# Fitting a nanobody to a Bacteroidota peptidase

A phenylalanine on a β-strand is the landmark of this site, with a helix rich in polar side chains nearby. The target is a peptidase from Bacteroidota, possibly just one domain of it, and the binder is a nanobody of 126 residues. Every structure and binding effect described here is computed, and none is measured.

Target sequence: MGTSLWKVTALRDNSKLKKGMSAEIFQANSVNKPSQRVICENLNSKYGTSISEGSCGLTNFDIIKLS

Starting nanobody: QVQLVESGGGLVQAGGSLRLSCAASGRTSDIAAMGWFRQAQGKEREFVATIILSFGITYYTNSVKGRFTISRDDATNTVYLQMNSLKPEDTAIYYCAAARYFSGHIMGRSKYVDYWGQGTQVTVSS

The predicted pose of the binder on its target:
């Protein structure tokens, strides 16, 4: 299994989440997409925002496995 | 859970070398990245180096580039930090760190570390 690289891109605005926000995330041993919490944390770190975890539901994102 | 055990610290003269080891045990399949932070007396813990497991991609803080090398042995779930050309400013407690996910967006931020070792002292005398 090993580590996977994922890209997530916001498909729409939702509260402080803005369409087009994106992140690339390395995740261990995962056949599963990055979680809502992980996405929220990465976007807040990248953009300096305070998006609530509840705004980062997976249906708001295009999520692709790059590797 | 994951346990991290550091070794290899000690006292060395400026210009010398040390190699730190960090052995991971437990649910190690849940770890995406392993690395090192350090904390000098009176200072906040700071990022030193990380390696992305499986990919082998490495990251370093600027002050150690060219002098420190992080590497791994997948068979033993052990990462190493080879520290060359040591300076008194490198004196610190060195902590092994592991994280279940990692990105360049969170690099260097200790709050995203999931597991810490107990630390090993490195002292560089002039």
């Amino acid at each position: 299994m090993g580590t996977s690289l994922w890209k997530v891109t916001a498909l729409r605005d939702n509260s402080k989440l803005k369409k087009g926000m994106s992140a690339e995330i390395f995740q261990a041993n995962s056949v599963n997409k990055p979680s809502q919490r992980v996405i929220c944390e990465n976007l807040n770190s990248k953009y300096g925002t305070s998006i609530s975890e509840g705004s980062c539901g997976l249906t708001n994102f295009d999520i692709i496995k790059l590797s | 859970q994951v346990q991290l055990v550091e070794s290899g610290g000690g006292l060395v003269q400026a210009g010398g070398s040390l190699r730190l080891s960090c052995a991971a045990s437990g649910r190690t399949s849940d770890i995406a990245a392993m690395g090192w932070f350090r904390q000098a007396q009176g200072k906040e813990r700071e990022f030193v180096a990380t390696i992305i497991l499986s990919f082998g991609i490495t990251y370093y803080t600027n002050s150690v580039k060219g002098r420190f090398t992080i590497s791994r042995d997948d068979a033993t779930n052990t990462v190493y930090l080879q520290m060359n050309s040591l300076k008194p400013e490198d004196t610190a407690i060195y902590y092994c760190a592991a994280a279940r996910y990692f990105s360049g967006h969170i690099m260097g931020r200790s709050k995203y570390v999931d597991y810490w070792g107990q630390g090993t002292q490195v002292t560089v005398s002039s």

Residues are numbered sequentially along each chain, rather than by an antibody scheme.

In the starting model, the target's phenylalanine, F26, meets I52, F55 and I57 of the binder's CDR2 loop and forms a backbone hydrogen bond with F102 of CDR3. Other CDR3 residues reach the target helix that carries V38, E41, N42, S45 and K46, while CDR1 lies by the target's Q27 and A28. Each trial alters the current lead, the best design so far, and is compared with it.

## Trial 1: A32V, G104L and R109K

Q: Is the variant with A32V, G104L and R109K predicted to be a stronger or weaker binder than the starting design?

A: Much stronger, and it becomes the current lead. In CDR1, A32 touches the target's Q27 and A28. Valine keeps both and also reaches T3 and F26, plausibly because its branched side chain fills more space against the strands. In CDR3, position 104 has no lasting target contact as glycine or leucine, and K109 preserves the hydrogen bond that arginine makes to the target's S45.

Elsewhere, the binder's F102 settles against F26, while I57 leaves it, F55 leaves the target's S67, and R100 loses its backbone bond to the target's A28. The three changes arrive together, so none can take the credit alone.

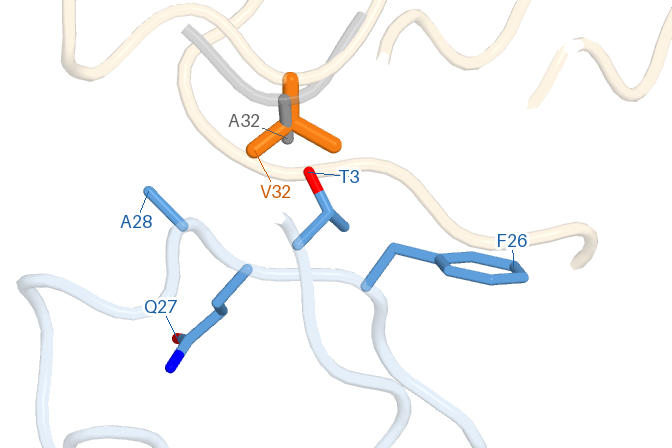
A32V beside the target's T3, F26, Q27 and A28, with the old side chain in gray, the new one in orange and target residues in blue. Each close-up shows one of several predicted models, with close polar atoms joined by dashes; the description keeps to bonds found in a majority of the models.

## Trial 2: H105F

Q: Is the H105F variant expected to bind more strongly than the current lead?

A: No, far more weakly. The binder's H105, in CDR3, bridges strand and helix. It rests against the target's A23, N42 and K46, hydrogen-bonds to the backbone of E24, and uses its own backbone to bond with S45. Phenylalanine offers a ring without the nitrogens that let histidine form side-chain hydrogen bonds. Losing that ability may matter, but the variant cannot be placed reliably on the target, so its contacts are unknown.

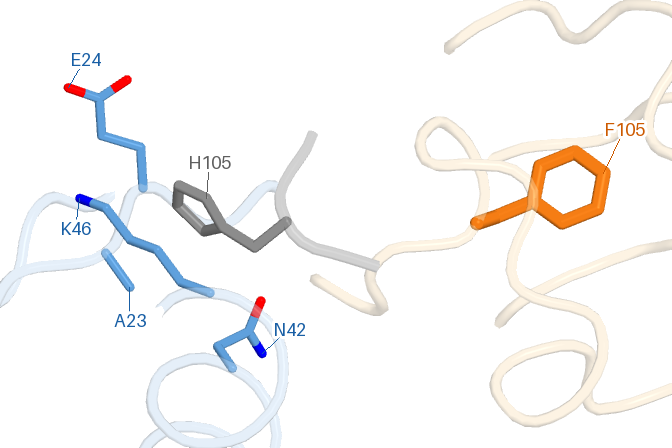
H105F laid onto the earlier design's pose, near the target's A23, E24, N42 and K46.

## Trial 3: H105Y

Q: Which label fits the predicted effect of H105Y: beneficial, detrimental or neutral?

A: Neutral, so the current lead keeps histidine. Tyrosine lies against the target's A23, E24, S45 and K46 and hydrogen-bonds to E24 itself. It gives up histidine's contact with N42 and the bonds involving backbone atoms, while the binder's Y112 gains a hydrogen bond to S45. Tyrosine differs from phenylalanine only by a hydroxyl, which suggests that this position suits a ring able to hydrogen-bond with some part of E24.

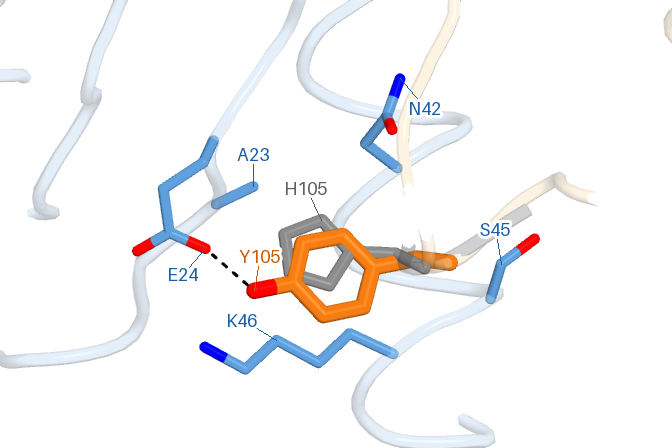
H105Y among the target's A23, E24, N42, S45 and K46.

## Trial 4: A99M

Q: Would A99M make the binder better?

A: Probably, yes. Predicted binding improves, and M99 is carried forward. Neither alanine nor methionine at this CDR3 position makes steady contact with the target, but the binder's nearby Y101 gains a hydrogen bond to the target's N42. The longer hydrophobic side chain may support the loop from within, an indirect effect that the contacts cannot confirm.

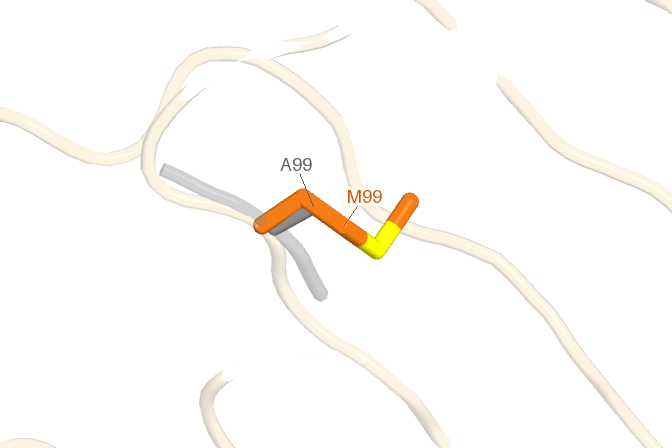
A99M, with no target residue close enough to be drawn.

## Trial 5: S103A

Q: Does the S103A variant come out as a stronger or weaker binder than the current lead?

A: Much weaker, by prediction. The binder's S103, in CDR3, hydrogen-bonds to the target's N42. Alanine has no hydroxyl and instead touches the target's I25. The binder's H105 also loses its contacts with A23 and N42 and its bond to the E24 backbone. A new hydrogen bond from the binder's D30 to the target's S30 does not make up the loss. Serine thus appears both to bind the helix and to help seat its neighbour.

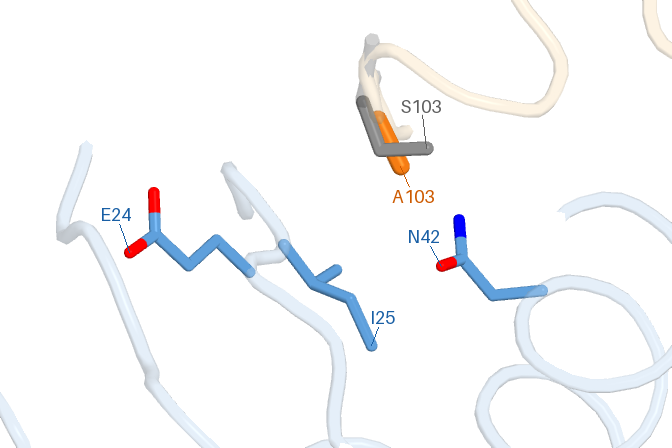
S103A next to the target's E24, I25 and N42.

## Trial 6: H105F with M99 present

Q: Is H105F, made in the current lead that now carries M99, predicted to give a stronger binder?

A: No, weaker. This time the variant has a usable model. Phenylalanine sits against the target's A23, E24 and K46 and retains the backbone bond to S45. It lacks histidine's contact with N42 and its hydrogen bonds to E24, which in this lead involve both backbone and side chain. Together with the tyrosine result, this suggests that filling the space is not enough without a polar link to E24.

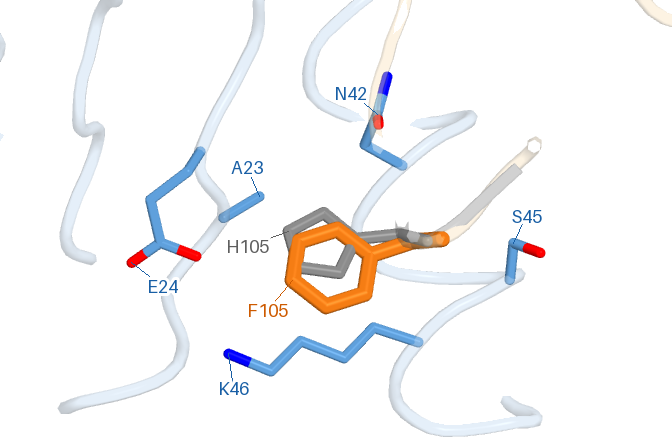
H105F with the target's A23, E24, N42, S45 and K46.

## Trial 7: Y101R, I106G and G108D

Q: Taken together, are Y101R, I106G and G108D predicted to be beneficial, detrimental or neutral?

A: Strongly detrimental. All three lie in CDR3. In the current lead, Y101 sets its ring against the target's hydrophobic I25 and V38 and hydrogen-bonds to E41 and N42. I106 touches N42, and G108 has no stable target contact.

Arginine might in principle pair with E41, but it is a poor replacement for a ring on a hydrophobic patch. Removing the side chain at 106 and adding a charged one at 108 could also reshape the loop. No trustworthy binding arrangement emerges, and the blame cannot be divided.

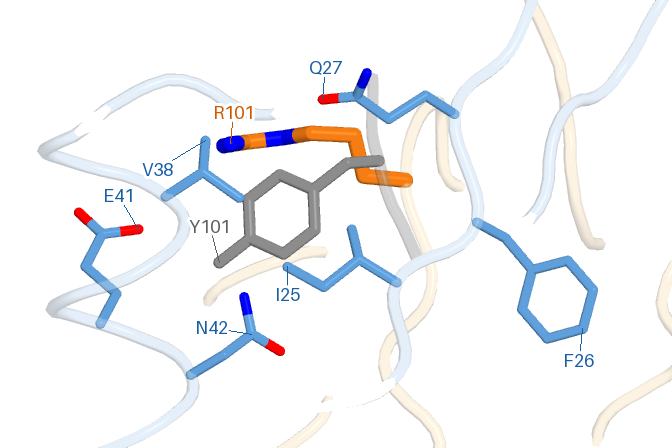
Y101R near the target's I25, F26, Q27, V38, E41 and N42.

## Trial 8: F55H

Q: Would swapping F55 for histidine improve the binder?

A: Probably not; predicted binding is weaker. In CDR2, F55 lies against the target's T3 and F26, whereas histidine only grazes F26. The binder's V32 also trades its contact with F26 for one with T3. A smaller, more polar ring seems less able to cover this nonpolar surface. Histidine suits position 105, where it has hydrogen-bond partners, but it finds none on the target here.

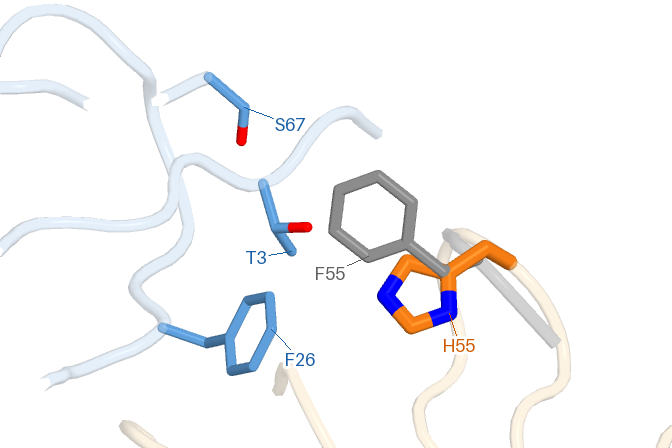
F55H beside the target's T3, F26 and S67.

## Trial 9: V32H, Y101W and K109Q

Q: Do V32H, Y101W and K109Q give a stronger or weaker predicted binder than the current lead?

A: Far weaker, with no dependable model of the complex. In the lead, V32 fits against the target's F26, Q27 and A28, Y101 joins I25 to the helix, and K109 hydrogen-bonds to S45. Histidine is bulkier and more polar than valine, tryptophan enlarges the ring and drops the hydroxyl, and glutamine is shorter than lysine and uncharged. Any of these could disturb the fit, and the trial does not separate them.

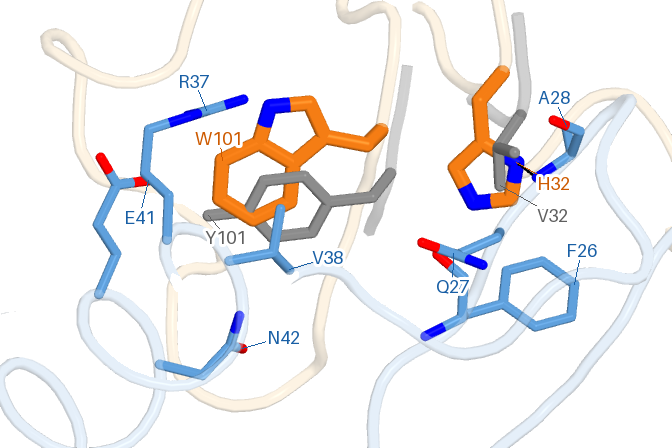
Y101W and V32H near the target's F26, Q27, A28, R37, V38, E41 and N42.

## Trial 10: S54Y

Q: Is the S54Y variant a stronger binder than the current lead in the modelling?

A: Yes, stronger, and Y54 joins the lead. This CDR2 position faces the target's N-terminal end. Serine touches G2 and T3 and hydrogen-bonds to both the side chain and backbone of T3. Tyrosine touches the same residues but gives up the hydrogen bonds, so the contacts alone do not explain the gain. Its broad ring may cover this stretch more fully, and polar bonds at an exposed edge may be worth little when water can replace them.

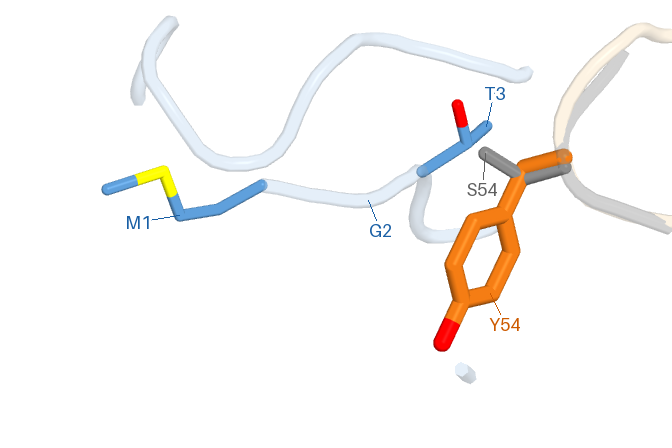
S54Y alongside the target's M1, G2 and T3.

## Trial 11: K109G

Q: How does the prediction class K109G: beneficial, detrimental or neutral?

A: Detrimental. The binder's K109 reaches from CDR3 to hydrogen-bond with S45 on the target helix, as the original arginine does. Glycine has no side chain and keeps no regular contact with the target. The lost bond is the simplest explanation, although added loop flexibility could contribute.

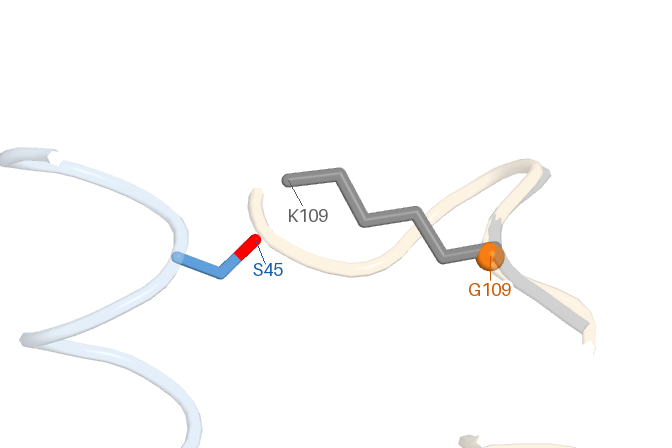
K109G opposite the target's S45.

## Trial 12: Y101S, H105V and Y112H

Q: Would the combination of Y101S, H105V and Y112H make a better binder?

A: Probably not; it looks far worse in the prediction. These CDR3 rings all meet the target helix in the current lead: Y101 at V38, E41 and N42, H105 at N42, S45 and K46, and Y112 at E41. Serine keeps a hydroxyl but loses tyrosine's reach, valine's side chain cannot hydrogen-bond to E24, and histidine offers a smaller ring at 112. The loop plausibly loses too much contact at once, but the variant's placement is too uncertain to show this or single out a change.

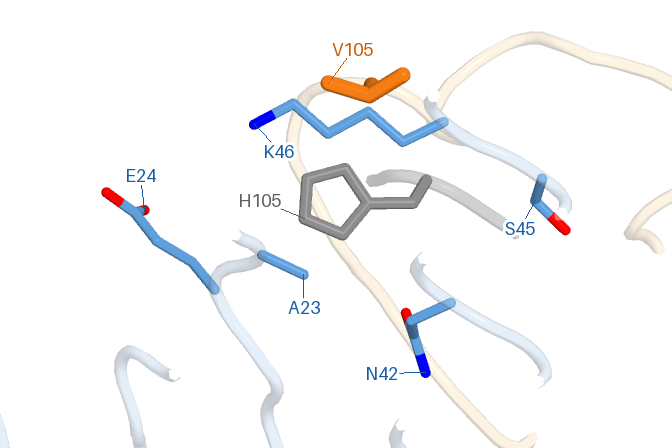
H105V near the target's A23, E24, N42, S45 and K46.

## Trial 13: S103T

Q: Is the S103T variant computed to bind more strongly or more weakly than the current lead?

A: Much more weakly, and no convincing complex is found. Threonine retains the hydroxyl that S103 uses to bond with the target's N42, and adds only a methyl group. That branch may crowd the space between strand and helix or turn the hydroxyl away. Since alanine also fares badly, the position appears to need both a hydroxyl and serine's compact shape.

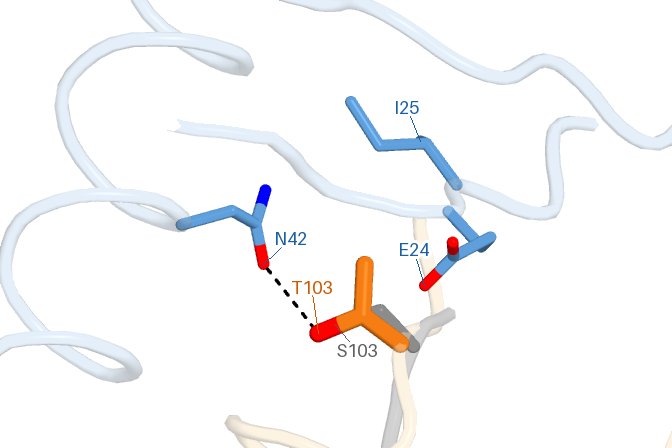
S103T by the target's E24, I25 and N42.

## Trial 14: Y54N

Q: Does Y54N give stronger predicted binding than the current lead?

A: No, weaker. Tyrosine covers the target's G2 and T3. Asparagine touches T3 and hydrogen-bonds to it, but loses G2. Serine and asparagine both bond to T3 and both trail tyrosine, which supports the inference that a broad surface counts for more here than a hydrogen bond.

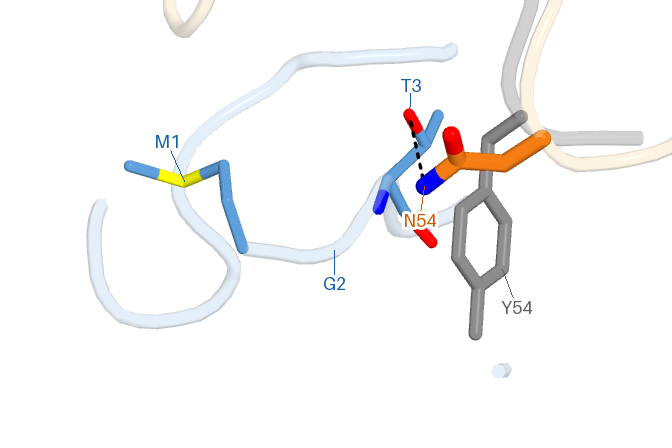
Y54N beside the target's M1, G2 and T3.

## Trial 15: V32I, H105M and I106V

Q: Is the set V32I, H105M and I106V expected to be beneficial, detrimental or neutral?

A: Highly detrimental. Isoleucine adds a carbon where V32 meets the target's F26, Q27 and A28, and valine removes one where I106 meets N42. Methionine replaces the polar ring of H105 with a flexible chain that is poorly suited to bonding with the target's E24. The other variants at 105 make this last change a reasonable suspect, but it is not isolated, and there is no reliable model of the new contacts.

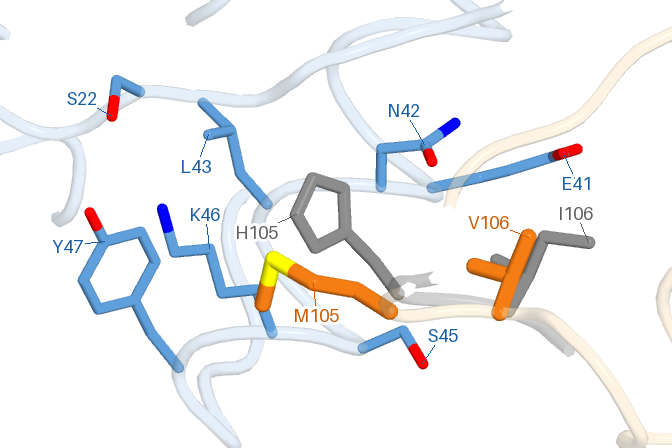
H105M and I106V laid onto the earlier design's pose, near the target's S22, E41, N42, L43, S45, K46 and Y47.

## Trial 16: F102L

Q: Would leucine in place of F102 make the binder better?

A: Probably not; its predicted binding is far weaker. The binder's F102 holds the target's F26 through both a backbone hydrogen bond and close packing. Leucine keeps the bond but loses the packing. The binder's Y101 and H105 also let go of the target's N42, while V32 gains a contact with T3. The aromatic ring therefore seems to help position the surrounding CDR3 loop in a way that leucine cannot.

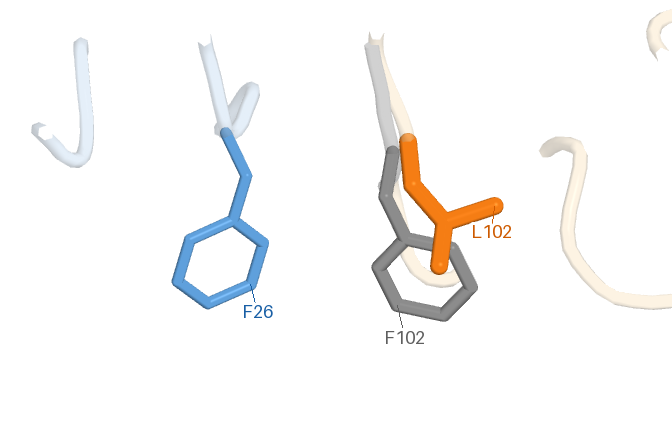
F102L next to the target's F26.

## The resulting design

The best design overall is the lead from trial 10, which carries A32V, S54Y, A99M, G104L and R109K. It is predicted to bind far better than the starting nanobody, and its interface is modelled with confidence.

Final nanobody: QVQLVESGGGLVQAGGSLRLSCAASGRTSDIVAMGWFRQAQGKEREFVATIILYFGITYYTNSVKGRFTISRDDATNTVYLQMNSLKPEDTAIYYCAAMRYFSLHIMGKSKYVDYWGQGTQVTVSS

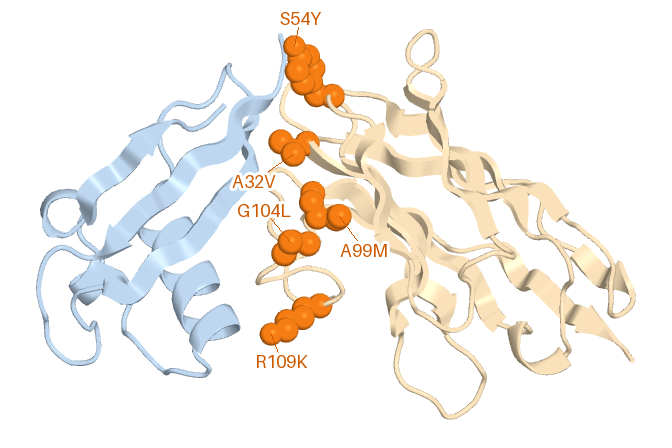
The whole final complex, with the target in pale blue, the binder in pale orange and the side chains that differ from the start as orange spheres.

## What this target wants from a binder

On the strands, the predictions favor hydrophobic cover around the target's F26, supplied by the binder's V32, I52, F55 and F102. Phenylalanine is preferred to leucine at 102 and to histidine at 55. Over the target's G2 and T3, they favor tyrosine at 54 above small polar side chains.

Toward the helix, they favor well-placed hydrogen bonds. The binder needs serine at 103 for the target's N42, a polar ring such as histidine or tyrosine at 105 for E24, and a long donor such as lysine at 109 for S45. Y101 combines hydrophobic contact at I25 and V38 with bonds to E41 and N42, and I106 and Y112 add contact along the helix. These three look worth keeping, although they are only ever replaced alongside other changes. Methionine at 99 is favored despite having no steady target contact.

The predictions argue against alanine or threonine at 103, phenylalanine at 105 and glycine at 109. Every trial that replaces Y101 or H105 together with other residues also fares far worse, so the central stretch of CDR3 is best altered one residue at a time.